# An antibody Fv against a helix and loop of a Rhodospirillales monooxygenase

A helical leucine, flanked by two of the antibody's phenylalanines, marked the centre of the site on this antibiotic biosynthesis monooxygenase from Rhodospirillales. The structures and binding effects described here, however plausible, were only predicted and never measured.

Target: MFVIVAEFLIKPEKIADFHKVIGKQAEASVAEEAGCLQFDVVQSEENPAAFILYEVYANAAAFDEDHITIPRFEKFLAEANTMVAEDPLVRRMTRIFANAE

Starting Fv: VH: DVQLQESGPSLVKPSQTLSLTCSVTGDSITGLFWSWIRKFPGNRLEYMGFVLFNNFAYYNPSLKSRISITRDTSKNQYYLDLNSVTTEDTATYYCANFFLEYWGQGTLVTVSA VL: DIVLTQSPATLSVTPGNSVSLSCRASQSIDDFLHWYQQKSHESPRLLIKYATTLESGIPSRFSGSGSGTDFTLSINSVETEDFGMYFCQQSYQTPKTFGGGTKLEIK

The two are predicted to dock like this:
């Protein structure tokens, strides 16, 4: 399984807006993209402006050729760009272990 | 008022690497994402790719093995490297934001022996 | 890749008259079609985004219509500064692709 881990730092006044935007992106990604298997969003308890996205894809192409190439991704970027305090940090990973559902 | 400016060589020899810089002035570009586009003789435009935050990039499959797009936010600049050029890479090269709203003035790069 | 076919390749018009430029997509792209103007020795200039939305600072004589596969850029009462190349561009699917252009020239 191919994994994207994305770290977002959000402007304090935009945290509530980001909850709505990322929740919608996460739900739609799993519902509408066959290759997006999981999309979890967590918020730091120490810093409420800090978020981590844990995204699981069937393979790298499901992200590189599908997720980032569709209209929903462009619209998400346009909204998120107004909310971030700094550039997000995105890492490409391989999931080497997962418990059963 | 955001302005983009391409810079680099106007002449490159076949088999070499074409390297261009896009400099952005007038406002901070933090959080924006950047594209390279080229226009061939005969008015054909080709989208080359974009760079997102921290070296995450998309490349047009037609160029994937030869292209690299990177950025340096401390300099407000991003870069195009195109390896192993041929005369078919002769074009005017543009930098632009991800949404293709702001474009540089373009720089003609000629590939010839 | 999504192919955009523009017609006509060249359109000659007398200033003051109105014109329409066509762009056809090889598959449905919903409203993810954008129009650009490029004059000689200049960079492309965004005119219309998402098929119908006029970009800020663009004269109201420009308008866009269509969805799916068939799109039209209309220029009502062409002015001398409107002559040049016009391109359509889709953002429905990466890579973004451009039409071959329509040259608008004085009759």
């Amino acid at each position: 399984m191919f994994v994207i881990v994305a770290e977002f730092l959000i402007k304090p006044e935009k945290i509530a807006d980001f909850h709505k935007v990322i929740g919608k992106q996460a739900e739609a990604s799993v519902a509408e993209e066959a290759g997006c298997l999981q999309f979890d969003v967590v918020q730091s308890e120490e810093n409420p402006a800090a978020f981590i996205l844990y995204e699981v894809y069937a393979n790298a192409a499901a992200f590189d050729e599908d997720h980032i190439t569709i209209p929903r991704f462009e619209k998400f970027l346009a909204e998120a760009n107004t909310m971030v305090a700094e550039d997000p940090l995105v890492r490409r990973m391989t999931r080497i272990f997962a418990n059963a559902e | 008022d955001v302005q983009l400016q391409e810079s680099g060589p106007s002449l490159v020899k076949p088999s070499q690497t074409l390297s261009l810089t896009c400099s952005v002035t007038g406002d901070s570009i933090t959080g924006l994402f950047w594209s390279w586009i080229r226009k061939f003789p005969g008015n054909r435009l080709e989208y080359m790719g974009f760079v997102l935050f921290n070296n995450f990039a998309y490349y047009n499959p037609s160029l994937k093995s030869r292209i690299s797009i990177t950025r340096d936010t401390s300099k407000n600049q991003y870069y195009l490297d195109l390896n192993s050029v041929t005369t078919e890479d002769t074009a005017t090269y543009y930098c632009a934001n991800f949404f293709l709203e702001y474009w540089g003035q373009g720089t003609l790069v000629t590939v010839s022996a | 890749d999504i192919v955009l076919t523009q017609s006509p390749a060249t359109l000659s018009v007398t200033p003051g008259n109105s014109v329409s430029l066509s762009c056809r997509a090889s598959q449905s792209i919903d409203d993810f079609l954008h129009w650009y103007q490029q004059k000689s020795h200049e960079s492309p200039r965004l005119l219309i985004k998402y098929a119908t939305t006029l970009e800020s600072g663009i004269p109201s004589r420009f308008s866009g219509s269509g969805s799916g596969t068939d799109f039209t850029l209309s220029i009502n009462s062409v002015e001398t500064e409107d002559f040049g190349m016009y391109f359509c561009q889709q953002s429905y699917q990466t890579p973004k692709t451009f039409g071959g252009g329509t040259k608008l020239e004085i009759k």

Residues are numbered sequentially along each chain, without an antibody numbering scheme. That leucine, target Leu77, met heavy-chain Phe33 and Phe98. The light chain lay against target Thr69, Pro71 and Lys75, while CDR-H2 stretched from target Phe63 to Val90. Each step mutated the parent, the best design up to that point.

## The heavy-chain and light-chain rim

Step 1 combined heavy-chain F50L+F56Y with light-chain S91D. Heavy-chain Phe56 had packed on target Phe63 and Ile68, with Phe50 grazing Ile68, and light-chain Ser91 had brushed target Glu74. The combination tended to worsen predicted binding and gave no reliable pose. An aspartate beside Glu74 may have been repelled, though no mutation was isolated.

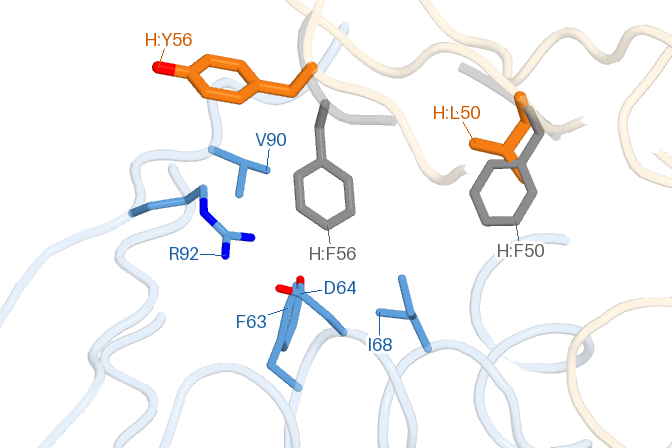
Heavy-chain F50L+F56Y laid onto the parent's pose near target Phe63 and Ile68, with old side chains gray, new ones orange and target residues blue. Throughout, dashed lines are the polar contacts of just the one model drawn; the description keeps to bonds found in a majority of the models.

Step 2 joined heavy-chain N54G to light-chain Y92L+T94A. Asn54 had hydrogen-bonded to the backbone of target Val90, Tyr92 had packed on target Pro71, and Thr94 had met target Thr69 through packing and a backbone hydrogen bond. Computationally, this binder compared unfavorably with the parent. Its placement was uncertain, but losing the asparagine's amide or the tyrosine's ring could have contributed.

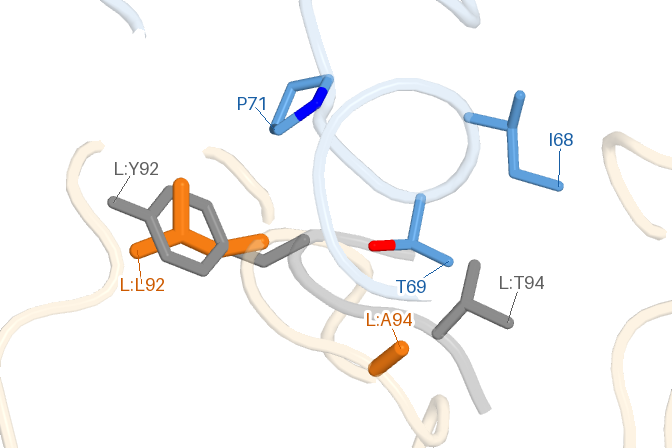
Light-chain Y92L+T94A beside target Ile68, Thr69 and Pro71.

Step 3 made heavy-chain T30V+L32F and light-chain Y50K. All were marginal positions: Thr30 lay near target Asn81 and Asp87, Leu32 near Asn81, and Tyr50 near Glu74. The predicted effect on binding was negative. No dependable pose emerged, and such faint original contacts did not explain the loss.

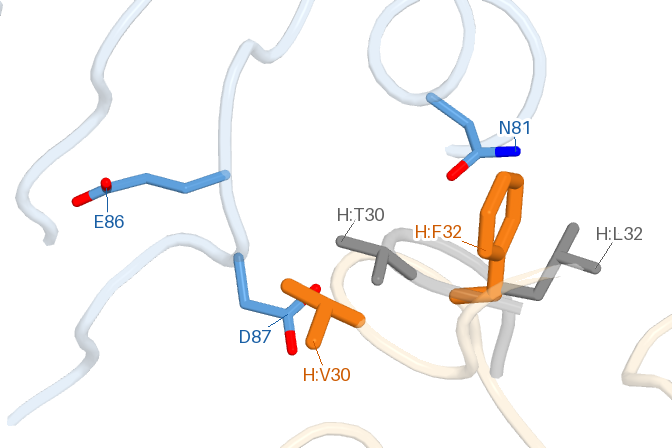
Heavy-chain T30V+L32F laid onto the parent's pose near target Asn81, Glu86 and Asp87.

## The helix around Glu74 and Leu77

Step 4 paired heavy-chain F33L with light-chain K96D, replacing a ring on target Leu77 and a lysine at the edge of target Glu74. This variant's computed binding was weaker than the parent's, with no settled pose. Leucine may have covered Leu77 less well, and the charge reversal put acid near acid.

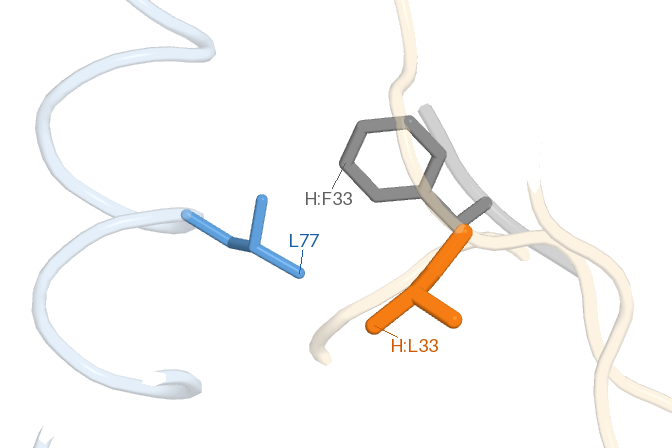
Heavy-chain F33L beside target Leu77.

Step 5 brought together heavy-chain F33A+F99P and light-chain Y92L, where rings had rested on target Leu77, Ala78 and Pro71, respectively. The set tended to worsen modelled binding, leaving the Fv's position unresolved. Removing so much aromatic surface probably cost packing, and proline may also have distorted CDR-H3.

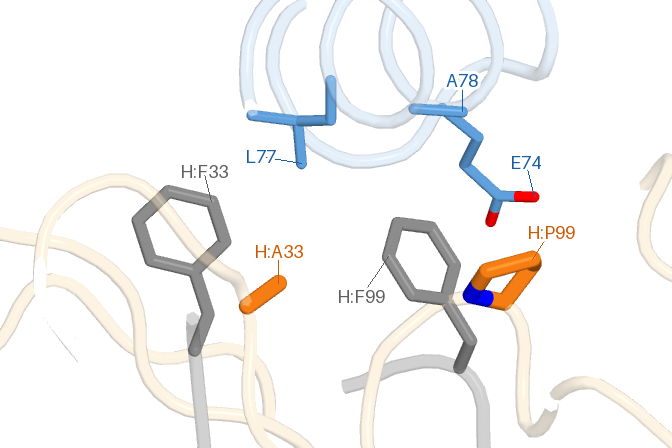
Heavy-chain F33A+F99P near target Glu74, Leu77 and Ala78.

Step 6 introduced heavy-chain T30L+F99K and light-chain K96R. Phe99 had covered target Ala78, while Thr30 only skimmed target Asn81 and Asp87, and Lys96 skimmed Glu74. In the calculations, this binder fared worse than the parent and lacked a convincing pose. A charged lysine plausibly made a poor cover for alanine's methyl group, although the other mutations could have shared the blame.

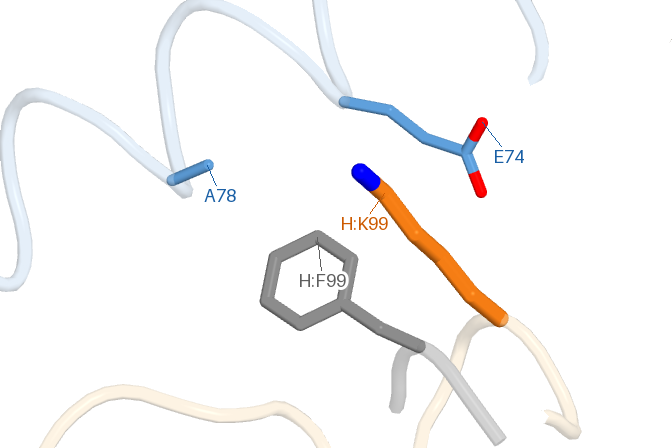
Heavy-chain F99K near target Glu74 and Ala78.

## CDR-H2 and the Pro71 patch

Step 7 tested heavy-chain F56Y alone, at the ring that had packed on target Phe63 and Ile68. Its predicted effect on binding was roughly neutral. Tyr56 hydrogen-bonded to target Asp64 and packed on Ile68 and Arg92, but left Phe63, apparently an even trade. This suggested that the loss in step 1 involved the other mutations. The parent stayed unchanged.

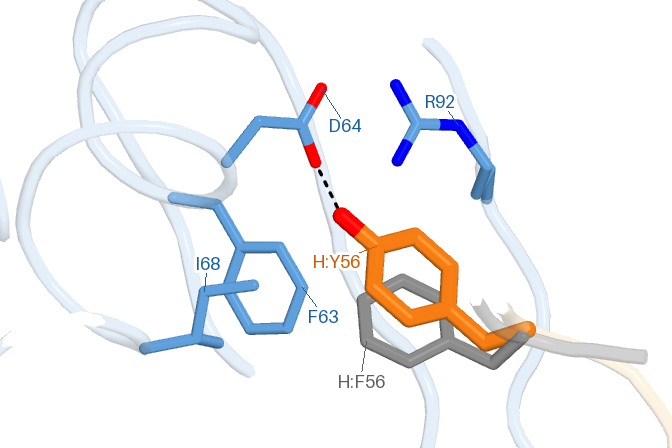
Heavy-chain F56Y among target Phe63, Asp64, Ile68 and Arg92.

Step 8 combined heavy-chain Y58L with light-chain F32W+T94N. Tyr58 had made no lasting contact, Phe32 had packed on target Pro71 and Lys75, and Thr94 had held target Thr69. The variant's modelled binding was weaker than the parent's, and no trustworthy pose resulted. Tryptophan may have been too bulky against the helix, but its share could not be separated.

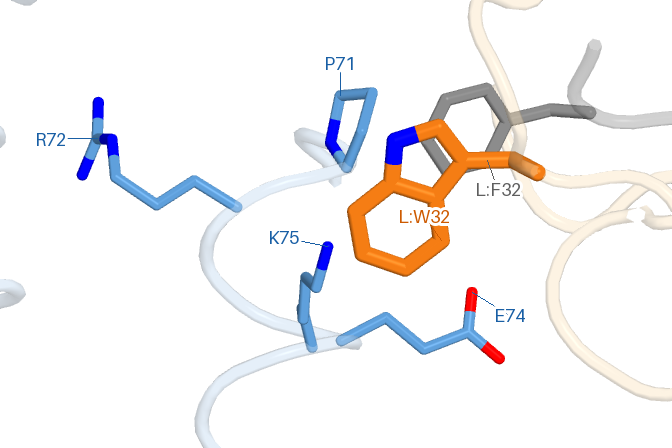
Light-chain F32W near target Pro71, Arg72, Glu74 and Lys75.

Step 9 made only light-chain Y92V, removing the ring from target Pro71. The mutation tended to worsen predicted binding and left the pose in doubt. Aromatic faces pack well against proline, and a short, branched valine probably could not substitute. The Y92L in steps 2 and 5 may have suffered likewise.

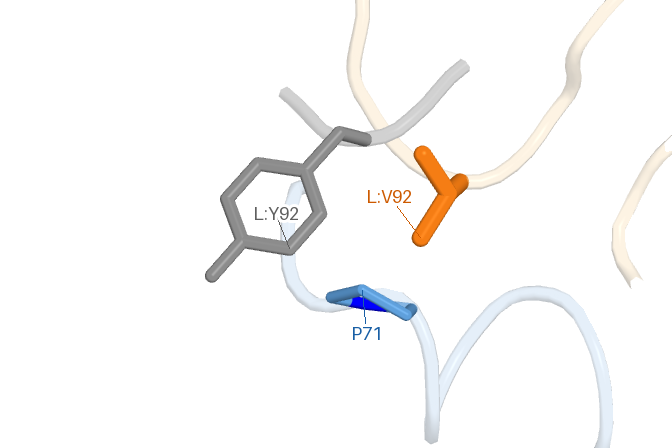
Light-chain Y92V beside target Pro71.

## The aromatic residues of CDR-H3 and their neighbours

Step 10 made heavy-chain F98Y+F99A. Phe98 had packed on target Glu74 and Leu77, and Phe99 on Ala78. Computationally, the pair bound less favorably than the parent, with no clear placement. Alanine presumably left the helix uncovered, and the tyrosine hydroxyl may have lacked room or a partner.

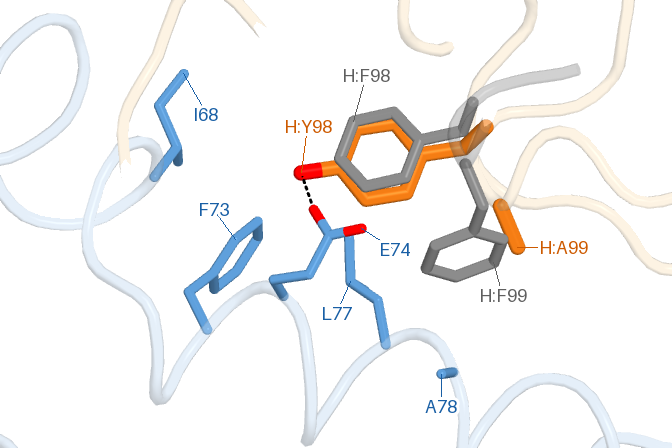
Heavy-chain F98Y+F99A near target Phe73, Glu74, Leu77 and Ala78.

Step 11 combined heavy-chain F53V+F56A with light-chain F32M. Phe53 had packed on target Asp87, Pro88 and Val90, Phe56 on target Phe63 and Ile68, and Phe32 on target Pro71 and Lys75. The predicted effect on binding was strongly positive, and this became the parent.

Val53 retained target Val90, Ala56 met target Arg92, and Met32 added target Glu74 to the old ring's partners. Elsewhere, heavy-chain Leu32, Leu52 and Tyr58 gained packing on target Leu77, Phe63 and Thr69, respectively. Smaller or more flexible side chains may have let the whole Fv settle closer, though no single mutation could be credited.

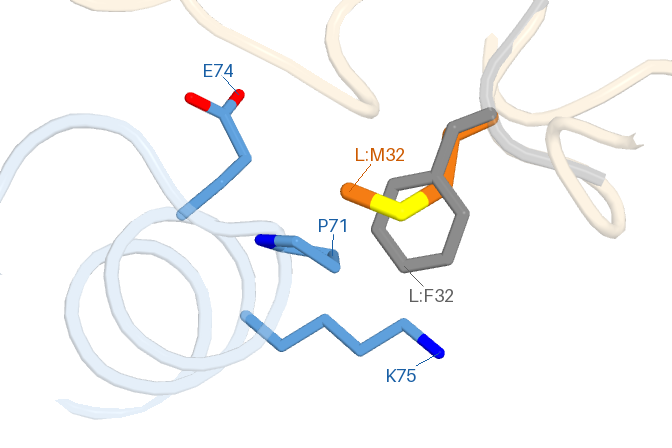
Light-chain F32M near target Pro71, Glu74 and Lys75, with the old binder laid onto the new pose.

Step 12 made heavy-chain F99S, replacing a ring that now spanned target Leu77, Ala78 and Asn81. This variant's computed binding was far weaker than the parent's. Ser99 merely grazed target Glu74. The helix face apparently needed a large nonpolar cover, consistent with the earlier losses involving proline, lysine and alanine here.

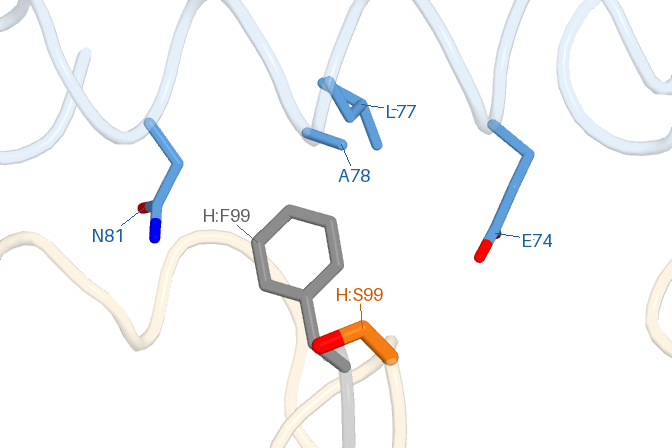
Heavy-chain F99S near target Glu74, Leu77, Ala78 and Asn81.

Step 13 made heavy-chain G31D+Y58W. The Gly31 backbone had hydrogen-bonded to target Asp87, and Tyr58 had packed on target Thr69. The pair tended to worsen modelled binding. Asp31 bonded to target Asn81 instead, and Trp58 only brushed target Asp64, Ile68 and Thr69. Heavy-chain Arg71 regained a salt bridge to Asp87 seen in the starting design, but heavy-chain Leu32, Leu52 and Ala56 lost the packing gained in step 11. Added bulk or charge may have unseated the Fv.

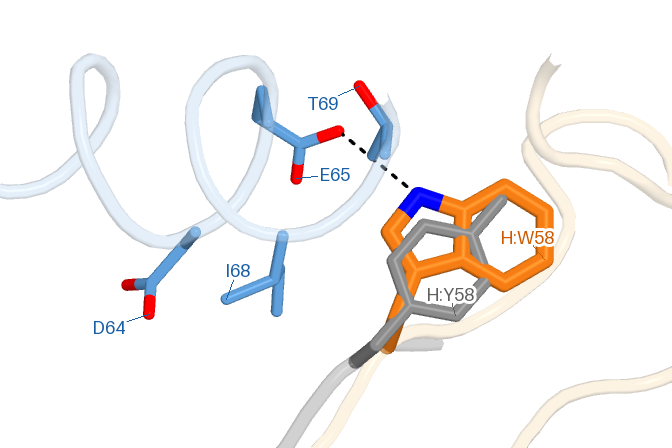
Heavy-chain Y58W near target Asp64, Glu65, Ile68 and Thr69.

Step 14 made heavy-chain F98L, at the ring packed on target Phe73, Glu74 and Leu77. In the calculations, this binder fared far worse than the parent. Leu98 scarcely reached Glu74 and Leu77. Heavy-chain Leu32 lost target Leu77 and Pro88, and heavy-chain Ala56 lost target Arg92, although the same Arg71 salt bridge returned. Hydrophobicity alone seemed insufficient, and the ring's shape probably supported the wider fit.

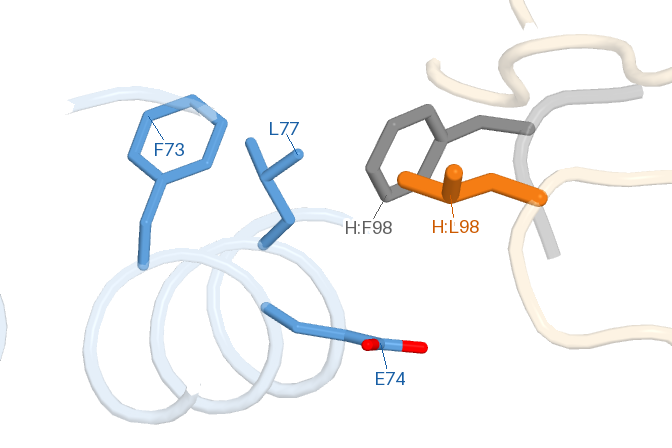
Heavy-chain F98L beside target Phe73, Glu74 and Leu77.

## The light-chain loops and the CDR-H1 edge

Step 15 made light-chain M32Y+T94A. Met32 had packed on target Pro71, Glu74 and Lys75, and Thr94 had packed and backbone-bonded to target Thr69. The predicted effect on binding was negative. Ala94 preserved both interactions, whereas Tyr32 added a hydrogen bond to the Pro71 backbone but lost Lys75. Flexible methionine may have followed this surface better than a rigid ring.

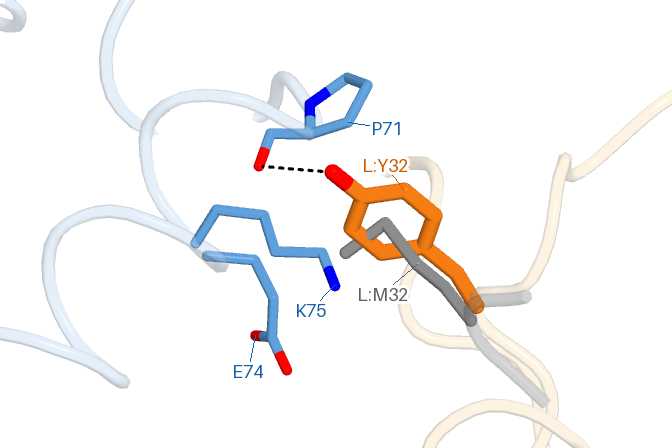
Light-chain M32Y beside target Pro71, Glu74 and Lys75.

Step 16 made light-chain Y92F+K96R. Tyr92 had rested on target Pro71, and Lys96 had by now formed a salt bridge with target Glu74. The variant's computed binding was weaker than the parent's. Both interactions survived, but heavy-chain Ala56 and Phe98 lost target Arg92 and Phe73, respectively, and light-chain Ser91 lost Glu74. The larger arginine or the missing hydroxyl may have shifted the fit.

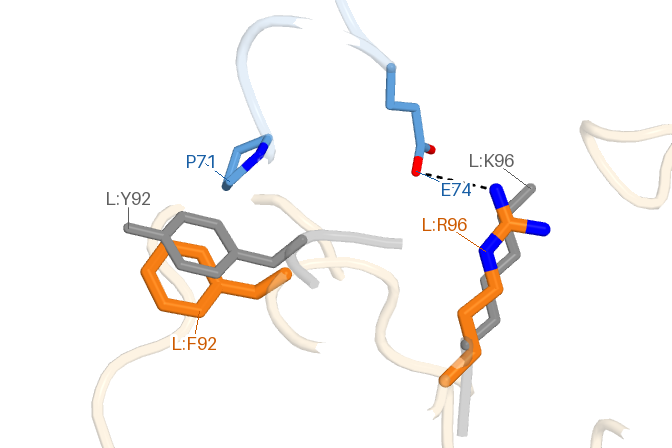
Light-chain Y92F+K96R near target Pro71 and Glu74.

Step 17 made light-chain Y50N, where tyrosine had only grazed target Glu74 and Ala78. The mutation tended to improve predicted binding and was carried forward. Asn50 made no persistent contact, so new interactions did not explain the gain. Removing a bulky, barely engaged ring may have eased crowding. Lysine here, in step 3, had come with other mutations and a different parent.

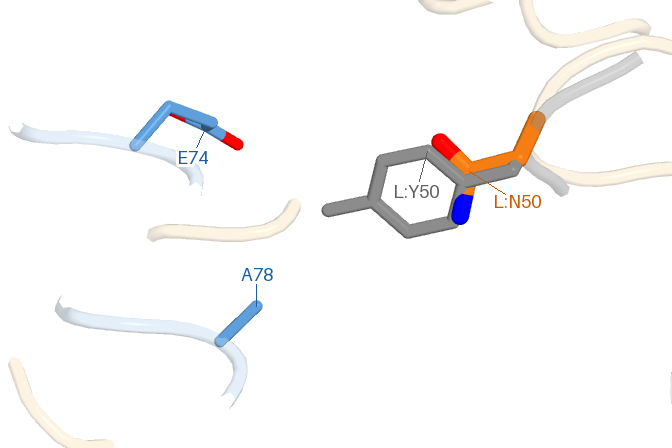
Light-chain Y50N near target Glu74 and Ala78.

Step 18 paired heavy-chain T30I with light-chain T94A. Thr30 had just reached target Asn81, while Thr94 still held target Thr69. Computationally, this binder compared favorably with the parent and replaced it. Ile30 packed on target Val84 and Ala85, and Ala94 kept the Thr69 packing and backbone bond. Heavy-chain Trp34 gained a hydrogen bond to target Asp87, and heavy-chain Phe99 added packing on target Glu74.

Isoleucine's nonpolar contacts were the likelier cause, though neither mutation was tested alone. Valine and leucine at heavy-chain position 30 had appeared only in losing combinations before step 11, so the benefit may have depended on the newer fit.

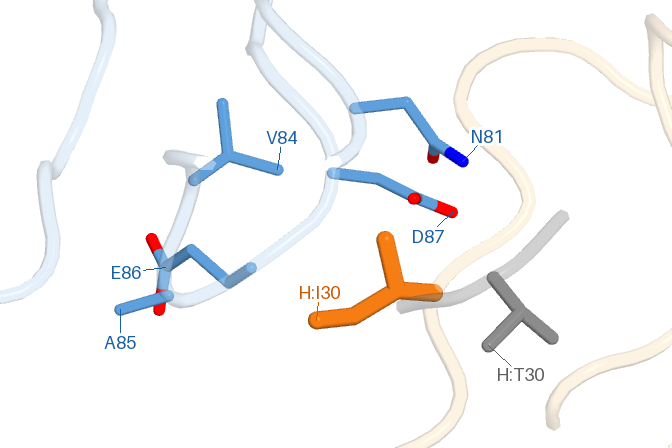
Heavy-chain T30I near target Asn81, Val84, Ala85 and Asp87.

## What the target asked of a binder

The best design carried heavy-chain T30I+F53V+F56A and light-chain F32M+Y50N+T94A. Its predicted binding was far better than the starting design's, and its interface was modelled with confidence.

Final Fv: VH: DVQLQESGPSLVKPSQTLSLTCSVTGDSIIGLFWSWIRKFPGNRLEYMGFVLVNNAAYYNPSLKSRISITRDTSKNQYYLDLNSVTTEDTATYYCANFFLEYWGQGTLVTVSA VL: DIVLTQSPATLSVTPGNSVSLSCRASQSIDDMLHWYQQKSHESPRLLIKNATTLESGIPSRFSGSGSGTDFTLSINSVETEDFGMYFCQQSYQAPKTFGGGTKLEIK

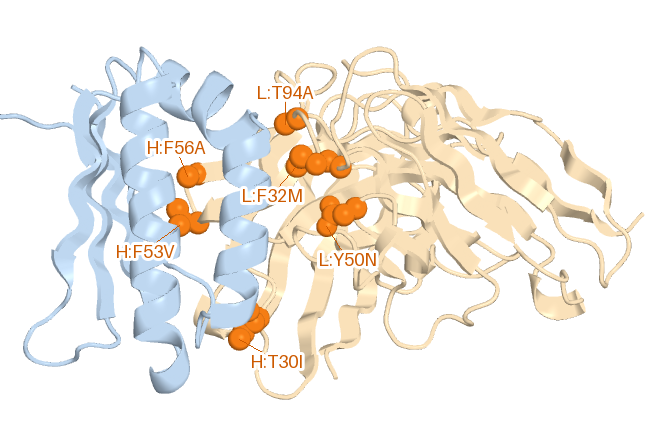
The final complex, with the target pale blue, the binder pale orange and side chains differing from the start shown as orange spheres.

The predictions favored aromatic cover over the target helix from Phe73 to Asn81. Heavy-chain Phe98 and Phe99 had the clearest support, with Phe33 alongside them on Leu77. Target Pro71 suited light-chain Tyr92 and a flexible Met32. Light-chain Lys96 and Asp30 supplied opposite charges for target Glu74 and Lys75, and heavy-chain Lys64 did so for target Glu65.

At the edges, the models favored heavy-chain Ile30 against target Val84 and Ala85, and smaller side chains at heavy-chain 53 and 56 and light-chain 50. Backbone hydrogen bonds from heavy-chain Gly31 and Leu32 held target Asp87, while target Thr69 accepted either threonine or alanine at light-chain 94.

The predictions argued against shrinking the CDR-H3 rings or light-chain Tyr92. Less directly, they disfavored rings at light-chain 32, tryptophan at heavy-chain 58 and acidic residues near target Glu74. An added hydrogen bond or salt bridge did not make up for lost packing.